The target is a four helix bundle protein from Bacteroidota.

Target sequence: MDCGHLILSLPTNVVNHAYSAQLIKSSSSVGANYRATRRAKSKADFINKFKIVEEETDESLFFLELIVEFNKEKRDKIAILYKEGEEILKIIVASLKTLRK

Starting binder: MITGEEFVKELFNIAMKIKKGNFSLEEVKELFLKAADKVEDQEDFKEELKNAKSFDEVASAVIYAIGQNTKDPLEGLKSMGALLEAMEEVKKR

Co-folded model of the target and the binder:
């Protein structure tokens, strides 16, 4: 994810600092929790870990929505990241649905 | 023997092949079983494939195998997405 490059491009202010910190946390957690799925000891454990990946992906989308509200000049760049995140979320949701069958 | 990352790339390539063709359930299972023979310690994957009775059960087995064999979320999720698309296309037949 290119969230770090977006954040470096934003004006420094209290609002951007707060939302950027949360976006970095949630987007980093997506990667970290995905990596943890390799250590799952059962399919059920894998599903539980993958659910966390879903939650963190959705949270990242939420903070992108908040960032765009205060940085409308960056709307096109934010939209690219948001669309990529939505595609990732769709894959995660569909994968979880398939795994639970 | 190939690595877990090479195995995931092969699973992705199989998904792309399935998406472009008309394959029976047993043909799909055989394609994935051949890939599993190239990697150590895929006994649970092979068992799940042999017992699968639907494309959804095959997809479930392959998704789990992808997650167990790659730590890169970009590569893993792209492979899972390709698999899901392939299974949807094959089910239309």
């Amino acid at each position: 994810m290119d969230c770090g490059h977006l954040i470096l491009s934003l004006p420094t202010n209290v609002v951007n600092h707060a939302y950027s910190a949360q976006l970095i946390k949630s987007s980093s957690s997506v990667g970290a929790n995905y990596r943890a799925t390799r250590r799952a000891k059962s399919k059920a454990d894998f599903i539980n870990k993958f659910k966390i990946v879903e939650e963190e992906t959705d949270e990242s989308l939420f903070f992108l929505e908040l960032i765009v509200e205060f940085n409308k000049e960056k709307r096109d760049k934010i939209a690219i990241l948001y669309k990529e995140g939505e595609e990732i979320l769709k894959i995660i949701v569909a994968s979880l649905k398939t795994l639970r069958k | 023997m190939i690595t877990g990352e090479e195995f995931v790339k092969e699973l992705f390539n199989i998904a792309m092949k399935i998406k472009k063709g008309n394959f029976s359930l047993e043909e799909v299972k055989e394609l994935f079983l051949k890939a599993a023979d190239k990697v150590e310690d895929q006994e649970d994957f092979k068992e799940e494939l042999k017992n699968a009775k639907s494309f959804d059960e095959v997809a479930s087995a392959v998704i789990y195998a992808i997650g167990q064999n790659t730590k890169d979320p970009l590569e893993g999720l792209k492979s899972m997405g390709a698999l899901l698309e392939a299974m949807e296309e094959v089910k239309k037949r």

All structures and binding effects here come from computer modelling, not from measurement.

Q: The binder's Ile63, in helix 4, packs against the target's Ser95, Thr98 and Leu99. Is Ile63Arg an improvement on the starting design?

A: No, it is predicted to be a big step backward, with no reliable bound structure to inspect. A long, charged side chain is probably a poor fit where isoleucine makes close, largely nonpolar contact. The starting sequence remains the working design.

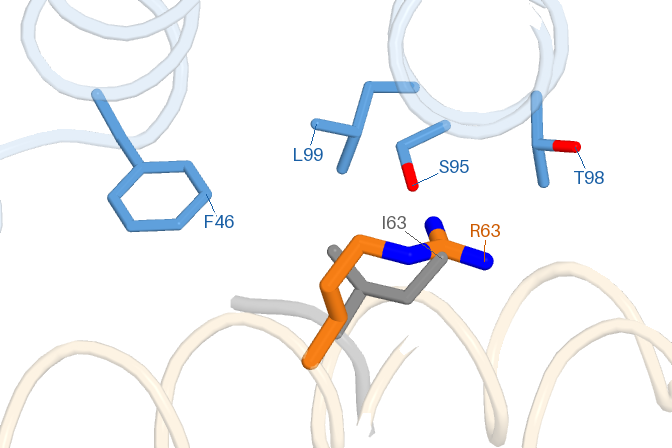
Ile63Arg beside the target's Ser95, Thr98 and Leu99, with the old side chain in gray, the new one in orange and target residues in blue. Dashes in these pictures mark polar contacts in a single prediction; the discussion ignores those that don't recur across predictions.

Q: The binder's Gln68 rests on the target's Arg38, and its loop residue Lys71 lies against Arg35 and Arg38, positive against positive. Would Gln68Leu/Lys71Gly hurt the binder's grip?

A: No, the predicted grip improves, and this becomes the working design. Leu68 only grazes the target's Thr37, Arg38 and Ala40, and Gly71 its Tyr34, Arg35 and Arg38. Elsewhere, the binder's Tyr64 gains a hydrogen bond to the backbone of target Lys43, while Leu77 lets go of target Ile91. Relief from charge repulsion is a plausible reason, though the two mutations can't be separated.

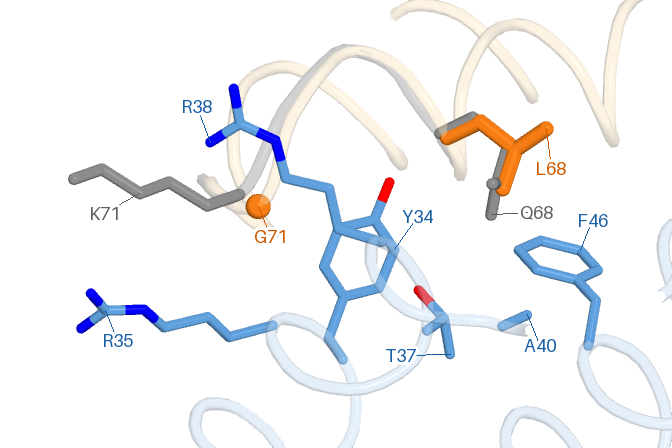
Gln68Leu/Lys71Gly near the target's Tyr34, Arg35, Thr37, Arg38 and Ala40.

Q: Besides that hydrogen bond, the binder's Tyr64 packs against the target's Ser42, Lys43 and Phe46. Gly71 makes only light contact, and Leu84, in helix 5, sits on target Ala94. Suppose we introduce Tyr64Phe/Gly71Ala/Leu84Phe. What happens?

A: Predicted binding weakens sharply, so the variant is dropped. Phe64 keeps the packing but has no hydroxyl for the hydrogen bond, Ala71 presses on target Arg35, and Phe84 stays on Ala94. Added bulk at 71 or 84 could be responsible, and the lost bond need not be the cause.

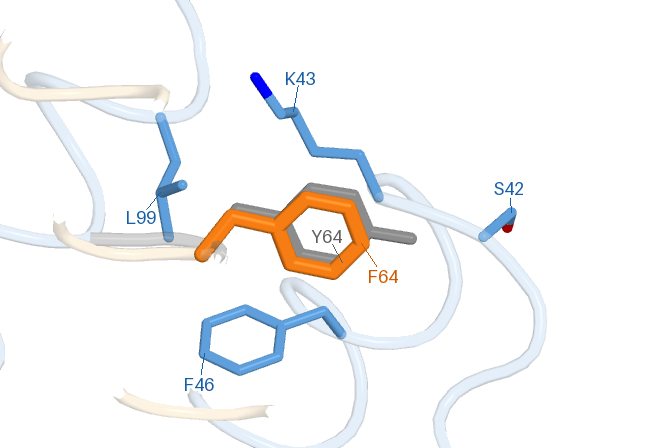
Tyr64Phe with the target's Ser42, Lys43, Phe46 and Leu99.

Q: The binder's Glu48, in helix 3, forms a salt bridge with target Lys43, and Leu68 brushes the target's Thr37, Arg38 and Ala40. Does Glu48Arg/Leu68Asp improve on the working design?

A: No, the prediction is far worse and yields no trustworthy complex, so neither mutation stays. Arg48 would turn attraction to Lys43 into repulsion, and Asp68 may be costly to shield from water. Either could contribute.

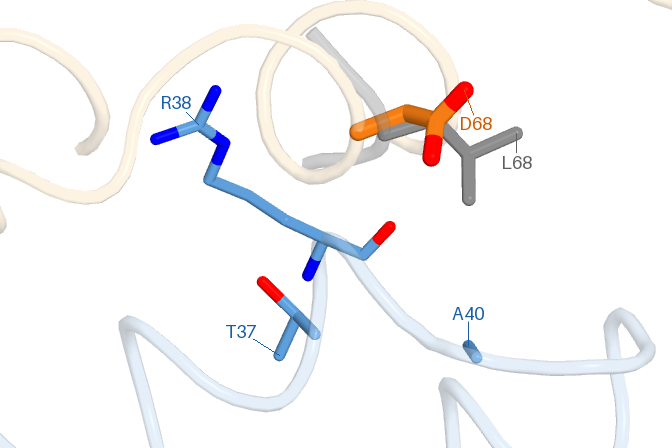
Leu68Asp next to the target's Thr37, Arg38 and Ala40.

Q: The binder's loop residue Thr70 just reaches the target's Tyr34 and Arg38. Would Thr70Ser weaken its hold?

A: No, predicted binding holds steady, and the working design is unchanged. Ser70 makes the same faint contacts, and the binder's Leu77 returns to target Ile91. Threonine's extra methyl group seems to do little here.

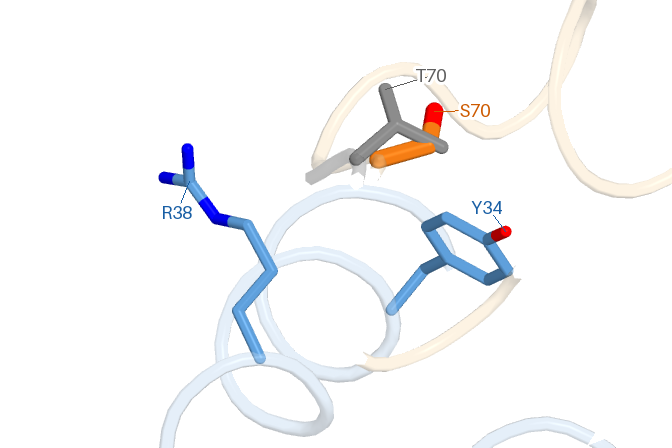
Thr70Ser near the target's Tyr34 and Arg38.

Q: Pro73, early in the binder's helix 5, packs against target Tyr34. Suppose it is mutated, as Pro73Glu. How does binding respond?

A: It is predicted to improve greatly, giving a new working design. Glu73 still lies on Tyr34, and the binder's Tyr64 adds a hydrogen bond to the backbone of target Ser42. No new salt bridge appears, so the contacts hardly explain so large a gain. Glutamate may let the helix settle better than rigid proline does, while bringing negative charge toward an arginine-rich patch of the target.

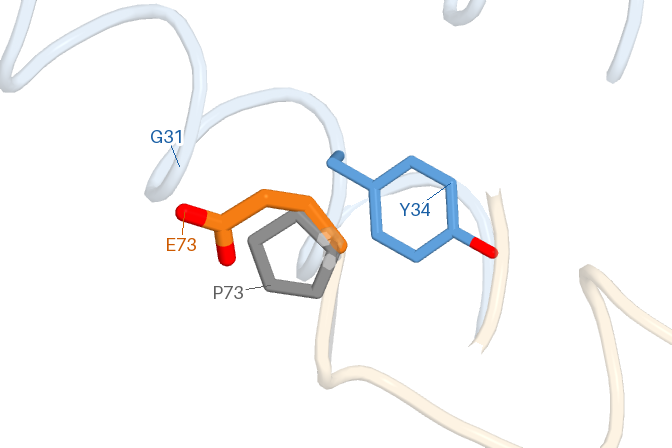
Pro73Glu with the target's Gly31 and Tyr34.

Q: The binder's Glu10, in helix 1, has no lasting contact with the target, and Thr70 still skims the target's Tyr34 and Arg38. Is Glu10Asp/Thr70Ser an improvement?

A: No, it is predicted to be on par, and it isn't kept. Asp10 stays clear of the target, and Ser70 touches it as lightly as threonine does. Both are conservative swaps outside the main contact area.

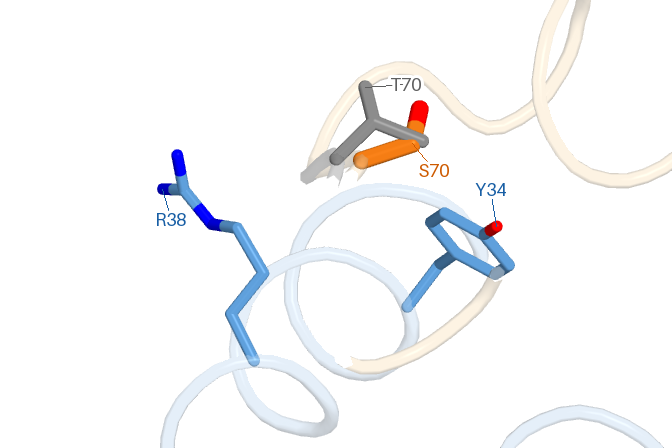
Thr70Ser alongside the target's Tyr34 and Arg38.

Q: The binder's Asn69 makes no steady contact, while Asp72 grazes target Tyr34 and Glu73 packs against it. Would Asn69Asp/Asp72Glu/Glu73Asp hurt binding?

A: Yes, the modelled binding is much weaker, and the variant is discarded. Asp69 brushes target Arg38 and Glu72 leans on Arg35, but the shorter Asp73 scarcely reaches Tyr34. The binder's Tyr64 also loses its bond to target Ser42. Reach at 73 may matter, though it isn't tested alone. Extra negative charge near the arginines evidently guarantees nothing.

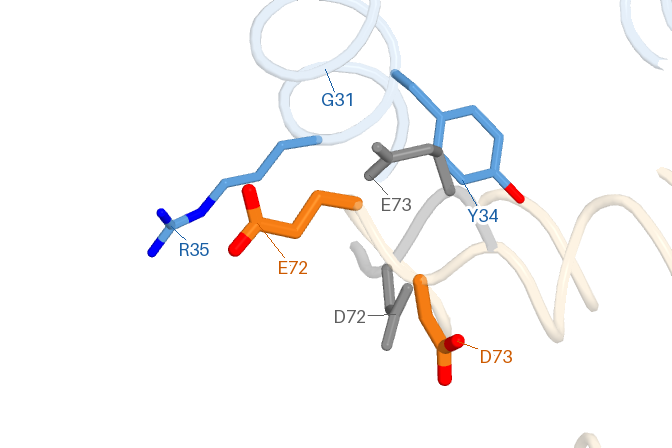
Asp72Glu/Glu73Asp near the target's Gly31, Tyr34 and Arg35.

Q: The binder's Gly71 skims the target's Tyr34, Arg35 and Arg38. Glu73 rests on that tyrosine, and Met80, in helix 5, on both it and target Phe50. What would Gly71Met/Glu73Ile/Met80Val do?

A: It would probably weaken binding a great deal, so it is set aside. Met71 packs against both arginines and Ile73 against Tyr34, while Val80 leaves the aromatic pair for target Ile91. The binder's Gly67 backbone and Thr70 gain hydrogen bonds to target Thr37 and Tyr34, respectively, but Leu77 comes off Tyr34 and Tyr64 loses its bond to target Ser42. The new contacts may not make up for poorer coverage of the aromatic rings.

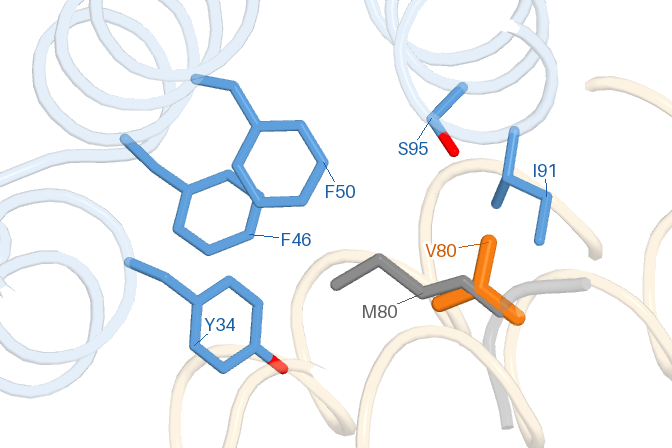
Met80Val among the target's Tyr34, Phe46, Phe50, Ile91 and Ser95.

Q: Gly67, in the binder's helix 4, lightly touches the target's Tyr34, Thr37, Arg38 and Phe46. Does Gly67Gln beat the working design?

A: No, it is predicted to fall far behind, with no dependable binding pose, and glycine stays. With four target residues already within reach of a residue that has no side chain, there is probably no room for glutamine.

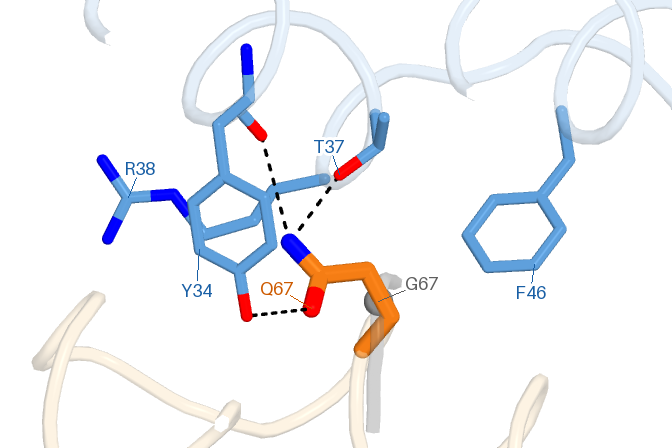
Gly67Gln facing the target's Tyr34, Thr37, Arg38 and Phe46.

Q: The binder's Thr70 grazes the target's Tyr34 and Arg38, while Leu74 and Leu83, in helix 5, have no steady target contact. Would Thr70Ser/Leu74Lys/Leu83Val loosen the grip?

A: No, it is expected to tighten it, and all three mutations enter the working design. Ser70 keeps its faint contacts and neither Lys74 nor Val83 engages the target, but the binder's Leu84 now also packs against target Ser95 and Thr98. Since Thr70Ser made little difference before, the other mutations, or the combination, may subtly reposition helix 5.

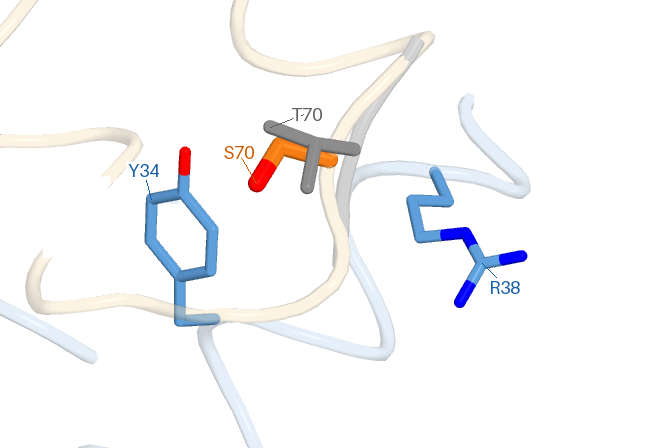
Thr70Ser with the target's Tyr34 and Arg38.

Q: The binder's Gly71 remains at the edge of the target's Tyr34, Arg35 and Arg38. Suppose we introduce Gly71Glu. What happens?

A: Predicted binding hardly changes, so glycine stays. Glu71 packs against Arg38 and forms a salt bridge with it. The binder's Ser70 also hydrogen-bonds to target Tyr34, and Glu73 meets target Gly31. An exposed salt bridge often gains little over contact with water, which may be why these additions don't pay.

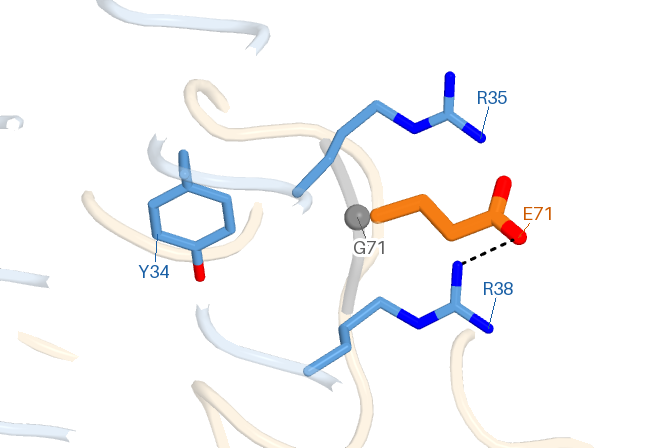
Gly71Glu beside the target's Tyr34, Arg35 and Arg38.

Q: The binder's Ala59, in helix 4, brushes target Thr98. Glu73 packs against target Tyr34, which Gly76 only just touches. Is Ala59Met/Glu73Lys/Gly76Ser an improvement?

A: No, it is a large predicted setback and isn't adopted. Met59 packs against Thr98, Lys73 stays on Tyr34, and Ser76 hydrogen-bonds to it. The binder's backbone at 70 and 71 also bonds to target Arg38. However, Leu77 loses the target's Phe50 and Ile91, and Met80 loses Tyr34. Trading away that nonpolar packing could explain the drop, as could putting a positive charge back near the arginines.

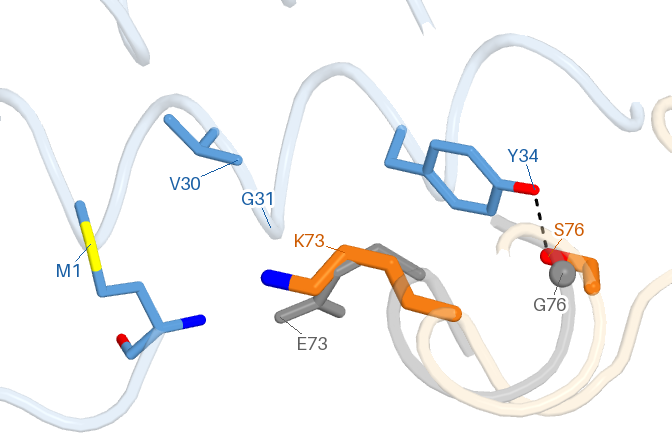
Glu73Lys/Gly76Ser near the target's Val30, Gly31 and Tyr34.

Q: The binder's Glu48 pairs with target Lys43, and Asp72 grazes target Tyr34. Tyr64 packs against the target's Ser42, Lys43 and Phe46, bonding to the backbone of the first two. Would Glu48Gln/Tyr64Leu/Asp72Tyr hurt binding?

A: No, it should hold about level, leaving the working design as it is. The salt bridge and both hydrogen bonds vanish, but Leu64 still packs against Lys43 and Phe46. Tyr72 skims the target's Tyr34 and Arg35, Ser70 settles on Tyr34, and the binder's Leu84 leaves target Thr98. Packing at 64 may matter more than these polar links, unless the other changes compensate.

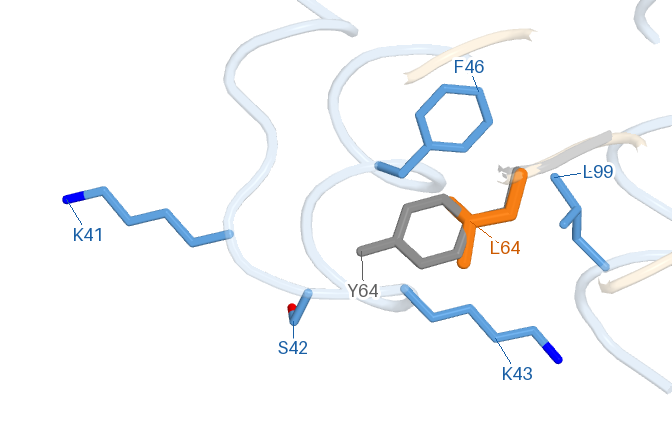
Tyr64Leu with the target's Ser42, Lys43, Phe46 and Leu99.

Q: The binder's Leu84 lies against the target's Ala94, Ser95 and Thr98. What would Leu84Met do?

A: Probably very little, according to the model, and leucine is retained. Met84 keeps Ala94 and Ser95 but loses Thr98, while the binder's Ser60 gains hydrogen bonds to the backbone of target Thr98 and Leu99. A similarly sized nonpolar side chain seems to serve equally well.

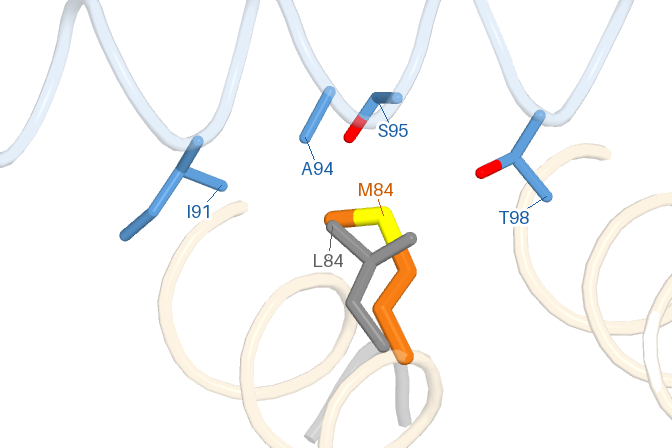
Leu84Met against the target's Ile91, Ala94, Ser95 and Thr98.

Q: The binder's Ile63 packs against the target's Ser95, Thr98 and Leu99, and Asp72 brushes its Tyr34. Does Ile63Met/Asp72Asn improve on the working design?

A: No, the two are predicted to be on par, and the variant isn't kept. Both new residues retain the old contacts. The binder's Ser60 bonds to the backbone of target Thr98 and Leu99, and Glu73 meets target Gly31, but Leu77 loses target Ile91 and Leu84 loses Ser95 and Thr98. Unlike arginine, uncharged methionine appears to suit position 63.

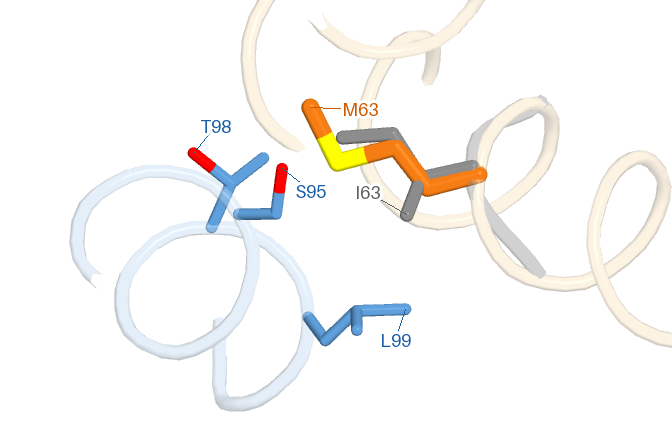
Ile63Met beside the target's Ser95, Thr98 and Leu99.

The best design overall carries Gln68Leu/Thr70Ser/Lys71Gly/Pro73Glu/Leu74Lys/Leu83Val. It has a confidently modelled interface and is predicted to bind far better than the starting binder.

Final binder: MITGEEFVKELFNIAMKIKKGNFSLEEVKELFLKAADKVEDQEDFKEELKNAKSFDEVASAVIYAIGLNSGDEKEGLKSMGAVLEAMEEVKKR

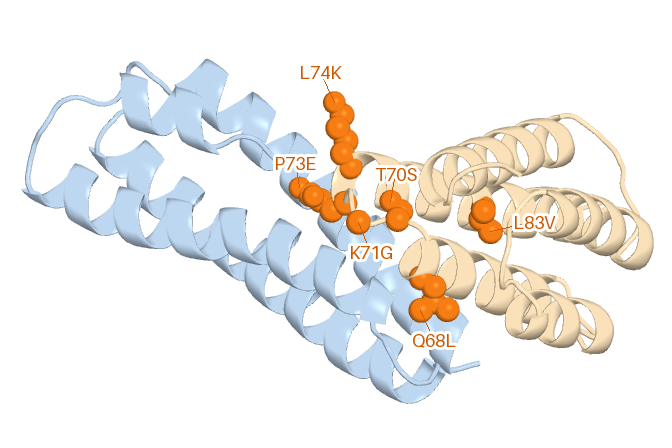
The whole final complex, with the target in pale blue, the binder in pale orange and side chains that differ from the start as orange spheres.

The predictions favor nonpolar packing from binder helices 4 and 5. Ile63 covers the target's Ser95, Thr98 and Leu99, and Leu84 its Ala94, Ser95 and Thr98, with methionine tolerated at either position. Tyr64, or possibly leucine, covers target Lys43 and Phe46. Leu77 and Met80 lie on the target's Tyr34 and Phe50, with Leu77 also reaching Ile88, Ile91 and Ile92. Glutamate at 73, against target Tyr34, gives the clearest gain from a single mutation.

Polar contacts complete the interface. The binder's Glu48 and Ser60 engage target Lys43, although the salt bridge appears dispensable. The binder's Asp56 pairs with target Lys101, which also has a like-charged neighbor in binder Lys91.

The predictions also favor glycine at binder position 67, and glycine or glutamate at 71, facing the target's arginines. They argue against arginine at 63 and, less directly, against positive charge near the target's Arg35, Arg38 or Lys43. Variants that gain hydrogen bonds while giving up the packing of Leu77 and Met80 fare poorly.